A minibinder against a Sutterella RNA 2',3'-cyclic phosphodiesterase

The starting design is an 81-residue helical minibinder that rests its first two helices, and the loop after them, on a positively charged face of an RNA 2',3'-cyclic phosphodiesterase from Sutterella. All structures and outcomes here are computed predictions, with no laboratory measurement behind them.

The target, possibly one domain of the protein: MPRVFAALLLPHDVCDALARDAKAFARIDPLARFTRSTNLHLTLAFVGEISTIDARRLSAALRPLCALTPRDITIGRIGTFDRQRILYAGLSPAESLDPVVNEVRSTITRLGLPLDDKPFRAHITLARDWRRGHPPMTLPARTVPLSGPVLMETVKDPRTGMIRYRQVL

The starting binder: MTAEDLEGLDLDEFRPALAVIFERLERNGDAAGAERTLDLIVQRENPPSDRGRDVARRVERLSDDEFRAAADQIRDVVERR

Folding the sequences together gives this model.
């Protein structure tokens, strides 16, 4: 059964820029695991393992919610989730995401699908296994359009074992 | 460091060894080598493996002459693939 989550996506050139900017943090903690450009995203809601039929239904139900997605959000603030060992890029104003987050979560619940009920904390994971606490620098501020929401399936590349994200439908 | 030590490792498995190489080059003041190595590190996302950690431990114990040769070998392998 596909393991899925709803996400917003960044323009490809923004993803490439964030991955390049990650070098400053890799100098601080070269053992951390940096998110590849192609894997950068903003998670809206984690669903889990559902049937292919339900994944298709949810993906279709998410499509019209693109009208709620911010086209003008600023990325650049740096944060850490110290317990989870996550280094992330923050988004501002984070409350501009509330309409799309709430409607995505409501849609999942309305379809009778599972939903991880943790509070939403807007972030783009830059690195995992981050051990160095809050770094002393930030990223250049970038104001960008987001796209989606889309339903993403977590897949494992059978040749490399690498985690990849594939859009459902 | 032998070709057998490196044979069959996935590119992501080199990250622990690349980290050791980076830190030693930084300590030795080789800014160009350190920067090249950092470029390779930021492309590796998978969790470390036992084989990758073992390669890193072997690199860590090398003399300066052995280290330079092994660092060049590892970076060349990663860059070519």
């Amino acid at each position: 059964m596909p393991r899925v989550f709803a996400a917003l996506l960044l323009p490809h050139d923004v993803c490439d820029a964030l991955a390049r900017d990650a070098k400053a943090f890799a100098r601080i903690d070269p053992l951390a695991r940096f998110t590849r450009s192609t894997n950068l995203h903003l998670t809206l809601a984690f669903v889990g393992e559902i049937s292919t039929i339900d994944a298709r239904r949810l993906s279709a139900a998410l499509r019209p919610l693109c009208a709620l997605t911010p086209r003008d959000i600023t990325i650049g603030r740096i944060g850490t989730f110290d317990r989870q060992r996550i280094l992330y890029a923050g988004l501002s104003p984070a409350e501009s995401l509330d309409p799309v987050v709430n409607e995505v979560r409501s849609t999942i619940t309305r379809l009778g699908l599972p939903l991880d009920d943790k509070p939403f904390r807007a972030h783009i994971t830059l690195a995992r296994d981050w051990r160095r606490g809050h770094p002393p620098m930030t990223l250049p501020a970038r104001t960008v359009p987001l796209s989606g929401p889309v339903l993403m399936e977590t897949v494992k590349d059978p040749r490399t074992g690498m985690i990849r994200y594939r859009q459902v439908l | 460091m032998t070709a057998e030590d490196l044979e069959g490792l996935d590119l992501d498995e080199f990250r622990p060894a690349l980290a050791v190489i980076f830190e030693r080059l930084e300590r030795n003041g080789d800014a160009a080598g350190a920067e090249r190595t950092l470029d390779l590190i930021v492309q590796r996302e998978n969790p470390p493996s036992d084989r990758g950690r073992d390669v890193a431990r072997r690199v860590e114990r090398l003399s300066d002459d052995e280290f330079r040769a092994a660092a060049d070998q590892i970076r060349d392998v990663v860059e070519r693939r």

In the binder's first helix, A19, F22 and E23 gather around target P30, R15 lies against target R33, and E26 pairs with target R27. In the second, E35 forms salt bridges with target K23 and R27, D39 pairs with K23, L38 lies across target K23, A26 and R27, and I41 meets P30. The following loop, binder V42 to P47, runs from K23 along target R33 to R36. Swaps always refer to the binder, and each mutant is built on and compared with the current lead, initially this design.

L38→N is predicted to weaken binding sharply. The leucine covers target A26 and the hydrocarbon stems of K23 and R27, whereas with asparagine the binder has no reliable placement. A polar amide probably sits poorly on this patch, where it would shed water without finding good hydrogen-bond partners.

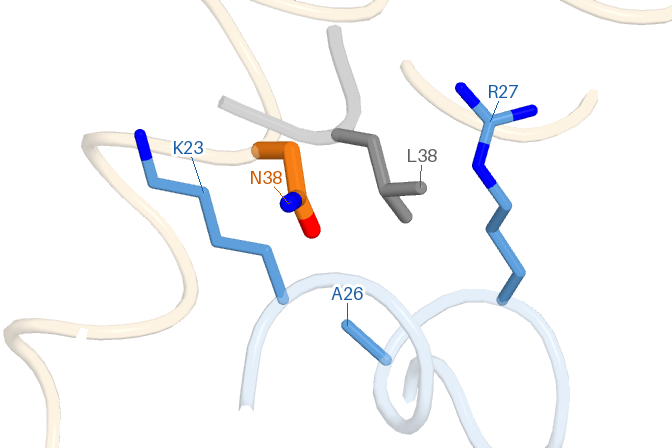
The L38→N swap beside target K23, A26 and R27, with the old side chain gray, the new one orange and target residues blue, as in all close-ups. In every panel, a dashed line is a polar contact in that particular model; a bond that most other predictions lack is treated as absent in the text.

E23→R + E35→D + V42→I is predicted to strengthen binding, and becomes the current lead. Binder R23 keeps the glutamate's contact with target P30 and adds hydrogen bonds to the backbone of target R27 and I28, despite nearing the positive R132. Binder D35 preserves the salt bridges to K23 and R27, and I42 rests on K23 as valine does. Arginine can donate to backbone carbonyls where glutamate cannot, a plausible source of the gain, though no swap is tested alone.

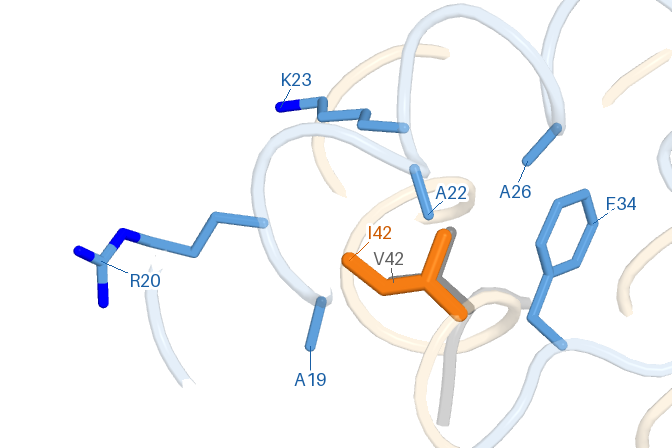
V42→I among target A19, R20, A22, K23, A26 and F34.

E26→D leaves predicted binding about the same, and is not kept. The shorter acid still pairs with target R27, while binder D35 loses its own bridge to that arginine. The site appears to tolerate some rearrangement of the acids around R27.

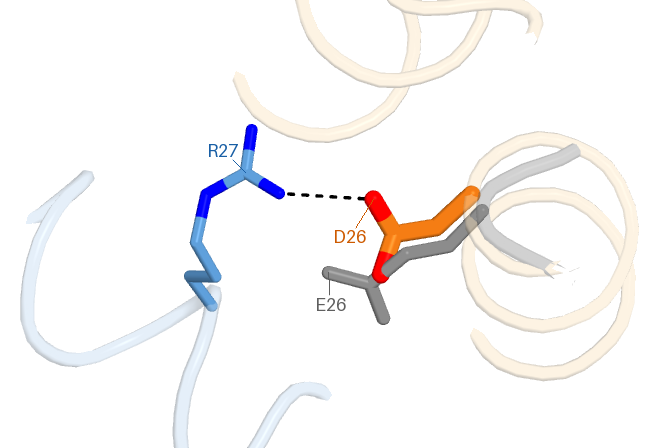
E26→D next to target R27.

With D35→A + Q43→H + N46→V, predicted binding is much weaker. No dependable arrangement of the complex emerges. In the lead, binder D35 bridges target K23 and R27, while Q43 only grazes target R36 and N46 only grazes R33, R36, M162 and I163. Losing the acid is an obvious suspect, but a branched valine could also strain the loop, and the effects cannot be separated.

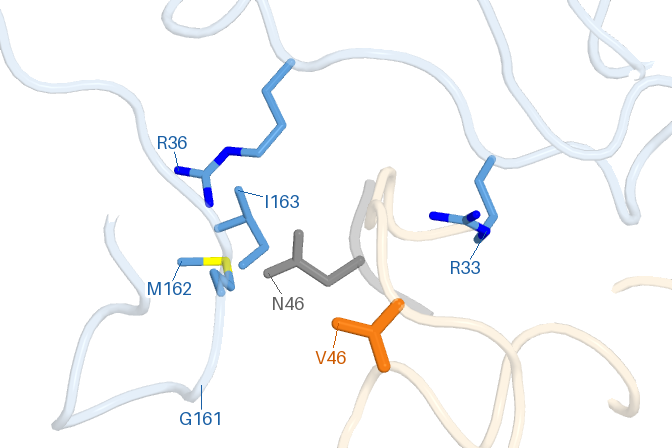
N46→V with target R33, R36, G161, M162 and I163.

E7→A + I42→A + Q43→D is also predicted to weaken binding greatly. Binder position 7 has no lasting contact in either form, and position 43 stays at the fringe of target R36. Alanine at 42 gives up the packing on target K23 and merely brushes A26 and F34. A new backbone hydrogen bond from binder R44 to target F34 does not compensate. The lost nonpolar bulk may be responsible, although the other swaps could contribute.

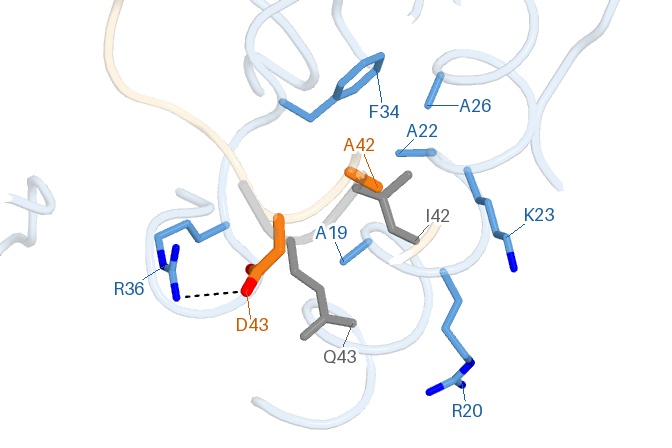
I42→A + Q43→D near target A19, R20, A22, K23, A26, F34 and R36.

A steep fall in predicted binding follows D39→A + E45→L + P47→A. The binder no longer settles in a credible position. In the lead, D39 pairs with target K23 and P47 lies on target R33. Binder E45 forms salt bridges with target R36 and R128, and hydrogen bonds with target N39 and the R36 backbone. Leucine can supply none of those side-chain bonds, but a second acid and a loop-stiffening proline disappear with it, so the cause is uncertain.

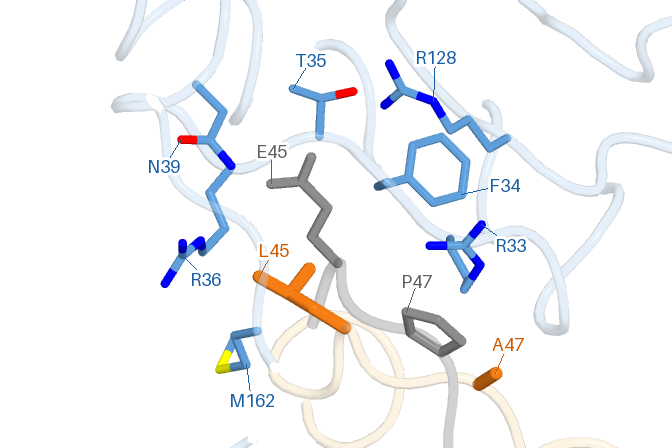
E45→L + P47→A with target R33, F34, T35, R36, N39, R128 and M162.

D39→T is predicted to weaken binding. Threonine still hydrogen-bonds to target K23, but the aspartate's salt bridge and packing are gone. Because this swap stands alone, it suggests that the lysine is better served by a negative charge than by a neutral hydroxyl.

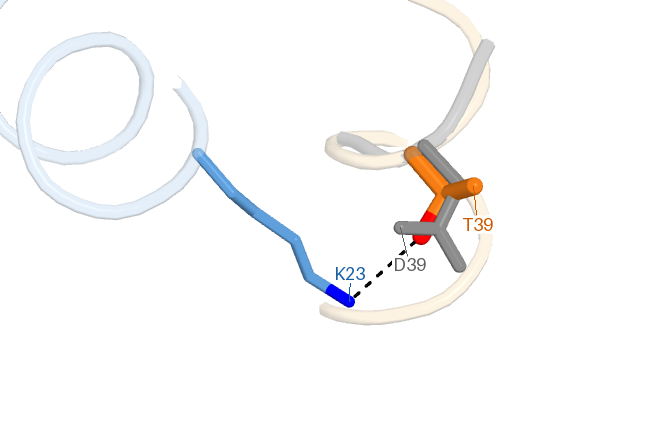
D39→T facing target K23.

For E26→W + I42→W, the prediction is far weaker binding. Tryptophan at 26 trades the salt bridge with target R27 for a glancing contact. Tryptophan at 42 keeps the contact with target K23 and reaches target A19, while binder D39 stops packing on K23. The large ring may crowd the lysine's surroundings, the missing acid may matter, or both.

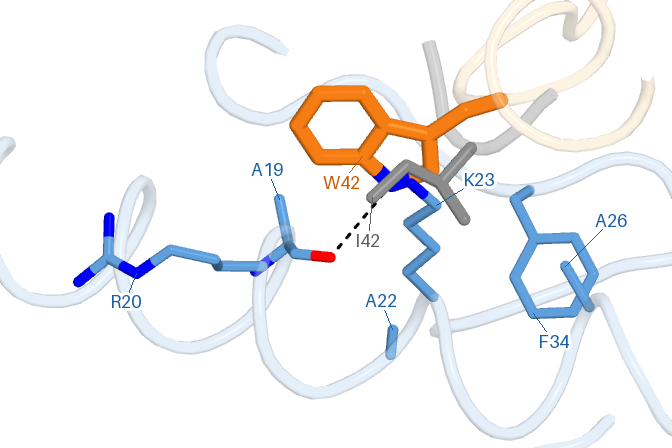
I42→W among target A19, R20, A22, K23, A26 and F34.

L38→A makes little difference to predicted binding, so the lead keeps its leucine. Alanine still touches target K23 but no longer reaches A26 or R27, and binder I41 picks up packing on target F34. This sharpens the reading of L38→N: leucine's bulk seems dispensable, and the asparagine's trouble more likely lies in its polarity or its lower helix propensity.

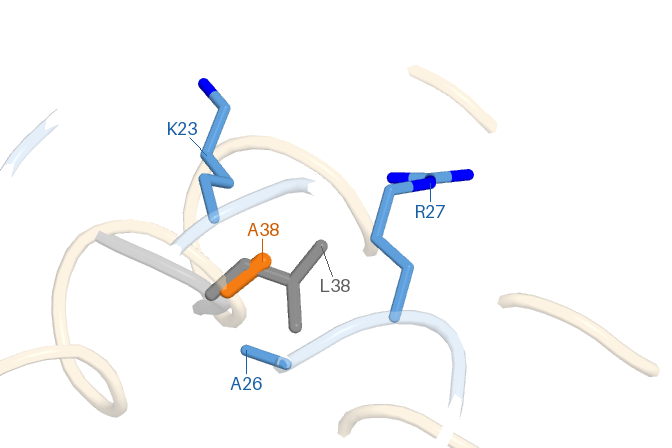
L38→A beside target K23, A26 and R27.

L38→R + Q43→D + N46→D is predicted to weaken binding substantially. The binder shifts on the target. Arginine at 38 leaves the leucine's patch for target P30 and sits near the like-charged R27. The formerly peripheral loop positions now engage, with D43 bridging target K23, and D46 bridging R36, packing on G161 and M162 and bonding to the I163 backbone. Meanwhile binder D12 loses a salt bridge with R36, and binder R15 leaves R33. Repulsion at 38 may drive the move; whatever the cause, new salt bridges do not guarantee a better design.

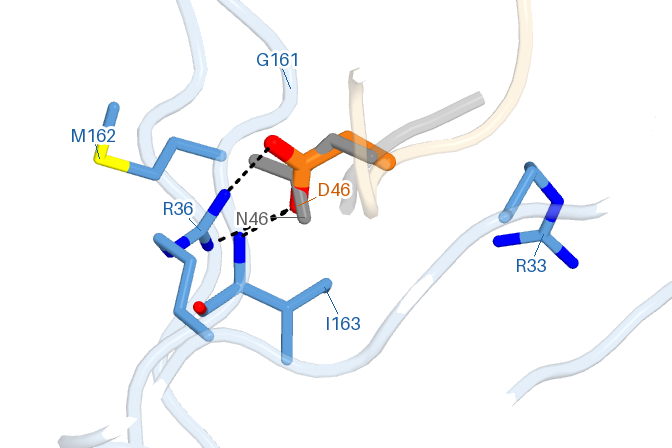
N46→D with target R33, R36, G161, M162 and I163.

Predicted binding drops heavily with R23→F + E26→Q. Phenylalanine retains the packing on target P30 but cannot make the arginine's hydrogen bonds to the R27 and I28 backbone. Glutamine, lacking the glutamate's charge, scarcely meets R27. Both swaps remove polar links to the end of the same target helix, and either could explain the loss.

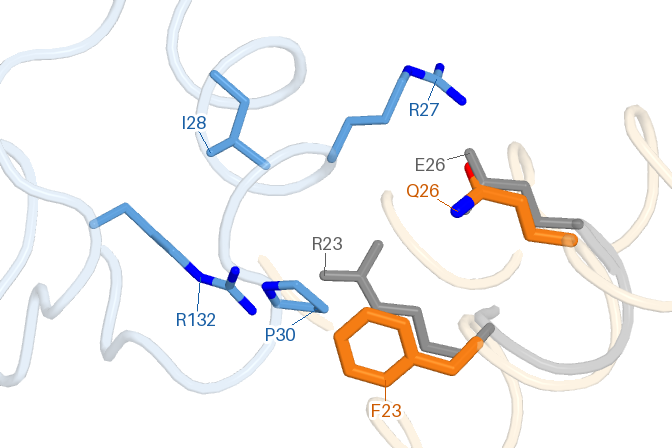
R23→F + E26→Q near target R27, I28, P30 and R132.

D35→H + E45→Q + P47→F is predicted to leave binding much weaker. The complex has no trustworthy geometry, so only the old contacts can be read. The swaps remove the acid facing target K23 and R27, neutralize the one facing R36 and R128, and replace the proline on R33. Less negative charge probably suits this basic surface badly, but the phenylalanine could be enough by itself.

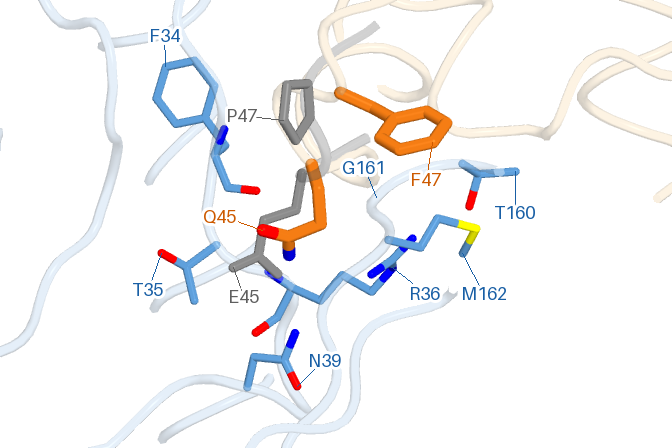
E45→Q + P47→F, laid onto the earlier design's pose, with target F34, T35, R36, N39, T160, G161 and M162.

P47→F alone is predicted to weaken binding severely. Phenylalanine packs on target R33 just as proline does, yet binder D12 loses its bridge to target R36 and binder E45 comes off F34. The local contact does not explain the result; a bulky residue without proline's backbone constraint may reshape the loop. The preceding mutant therefore says little about its two acids.

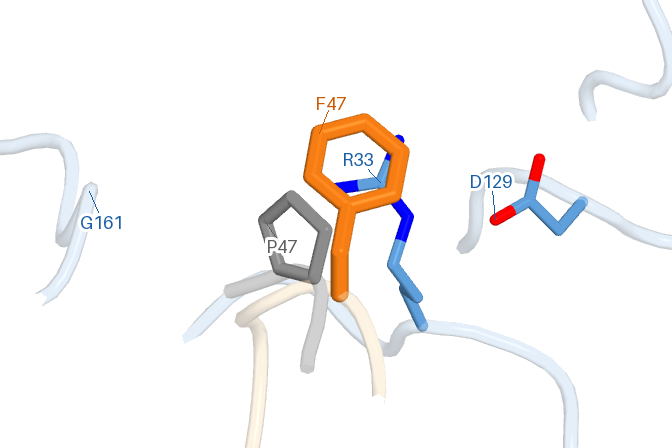
P47→F with target R33, D129 and G161.

Stronger binding is predicted for N46→G, which takes over as the current lead. Where asparagine only skims the target, glycine makes a backbone hydrogen bond to target R33. The gain comes even though binder E45 loses its packing and salt bridge with target R36, R44 approaches that like charge, and P47 lifts off R33. Glycine's conformational freedom probably lets the main chain fit more closely.

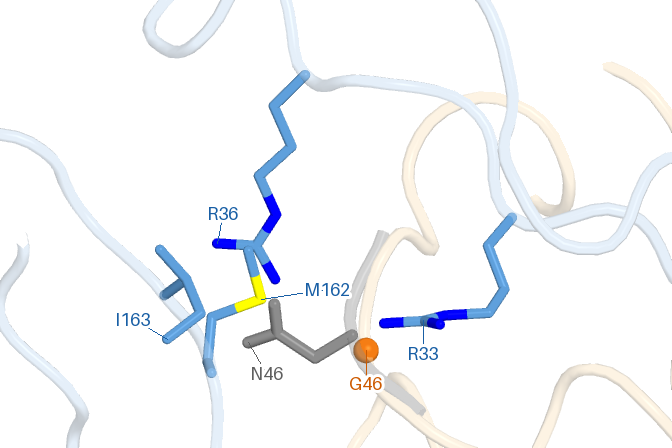
N46→G near target R33, R36, M162 and I163.

Q43→G + Q73→L is predicted to strengthen binding further, and both swaps are kept. In place of the glutamine's faint contact with target R36, G43 hydrogen-bonds through its backbone to R36 and to the F34 backbone. Binder L11 gains packing on target M162, and E45 exchanges packing on F34 for target N39. Position 73, in the fourth helix, has no steady target contact before or after. The glycine is the likelier contributor, though an effect of leucine on the binder's fold cannot be excluded.

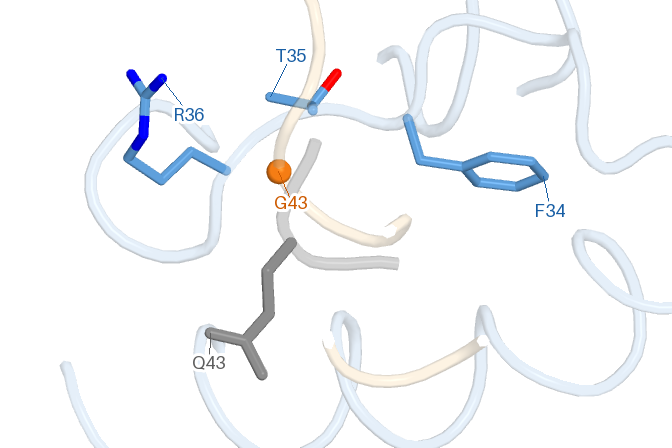
Q43→G alongside target F34, T35 and R36.

This lead is the best design overall, with a confidently modelled interface and much stronger predicted binding than the start. It carries E23→R + E35→D + V42→I + Q43→G + N46→G + Q73→L.

Its sequence: MTAEDLEGLDLDEFRPALAVIFRRLERNGDAAGADRTLDLIIGREGPPSDRGRDVARRVERLSDDEFRAAADLIRDVVERR

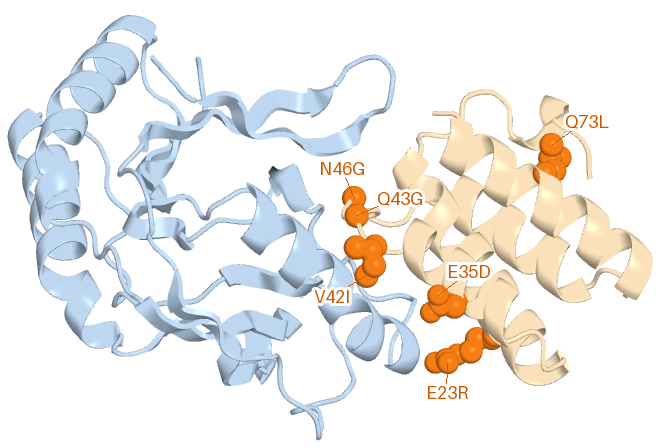
The whole final complex, with the target pale blue, the binder pale orange and side chains that differ from the start as orange spheres.

Around target K23 and R27, the predictions favor acids at binder 35 and 39, with the direct evidence at 39. An acid at 26 is a cautious choice, although it makes no steady contact in the best design. Beside them, position 38 suits a nonpolar residue, leucine or alanine, and 42 a medium branched one such as isoleucine. Target P30 is covered by binder A19, F22, I41 and R23, whose side chain also bonds to the neighboring target backbone.

Along target R33 to R36, the predictions favor close main-chain contact, with glycine at binder 46 and probably 43, glutamate at 45 reaching target N39 and the R36 backbone, and proline retained at 47. They argue against asparagine at 38, threonine at 39 and phenylalanine at 47. Less certainly, since these swaps come only in combinations, they discourage arginine at 38, alanine or tryptophan at 42, and removing the charge at 26, 35 or 45.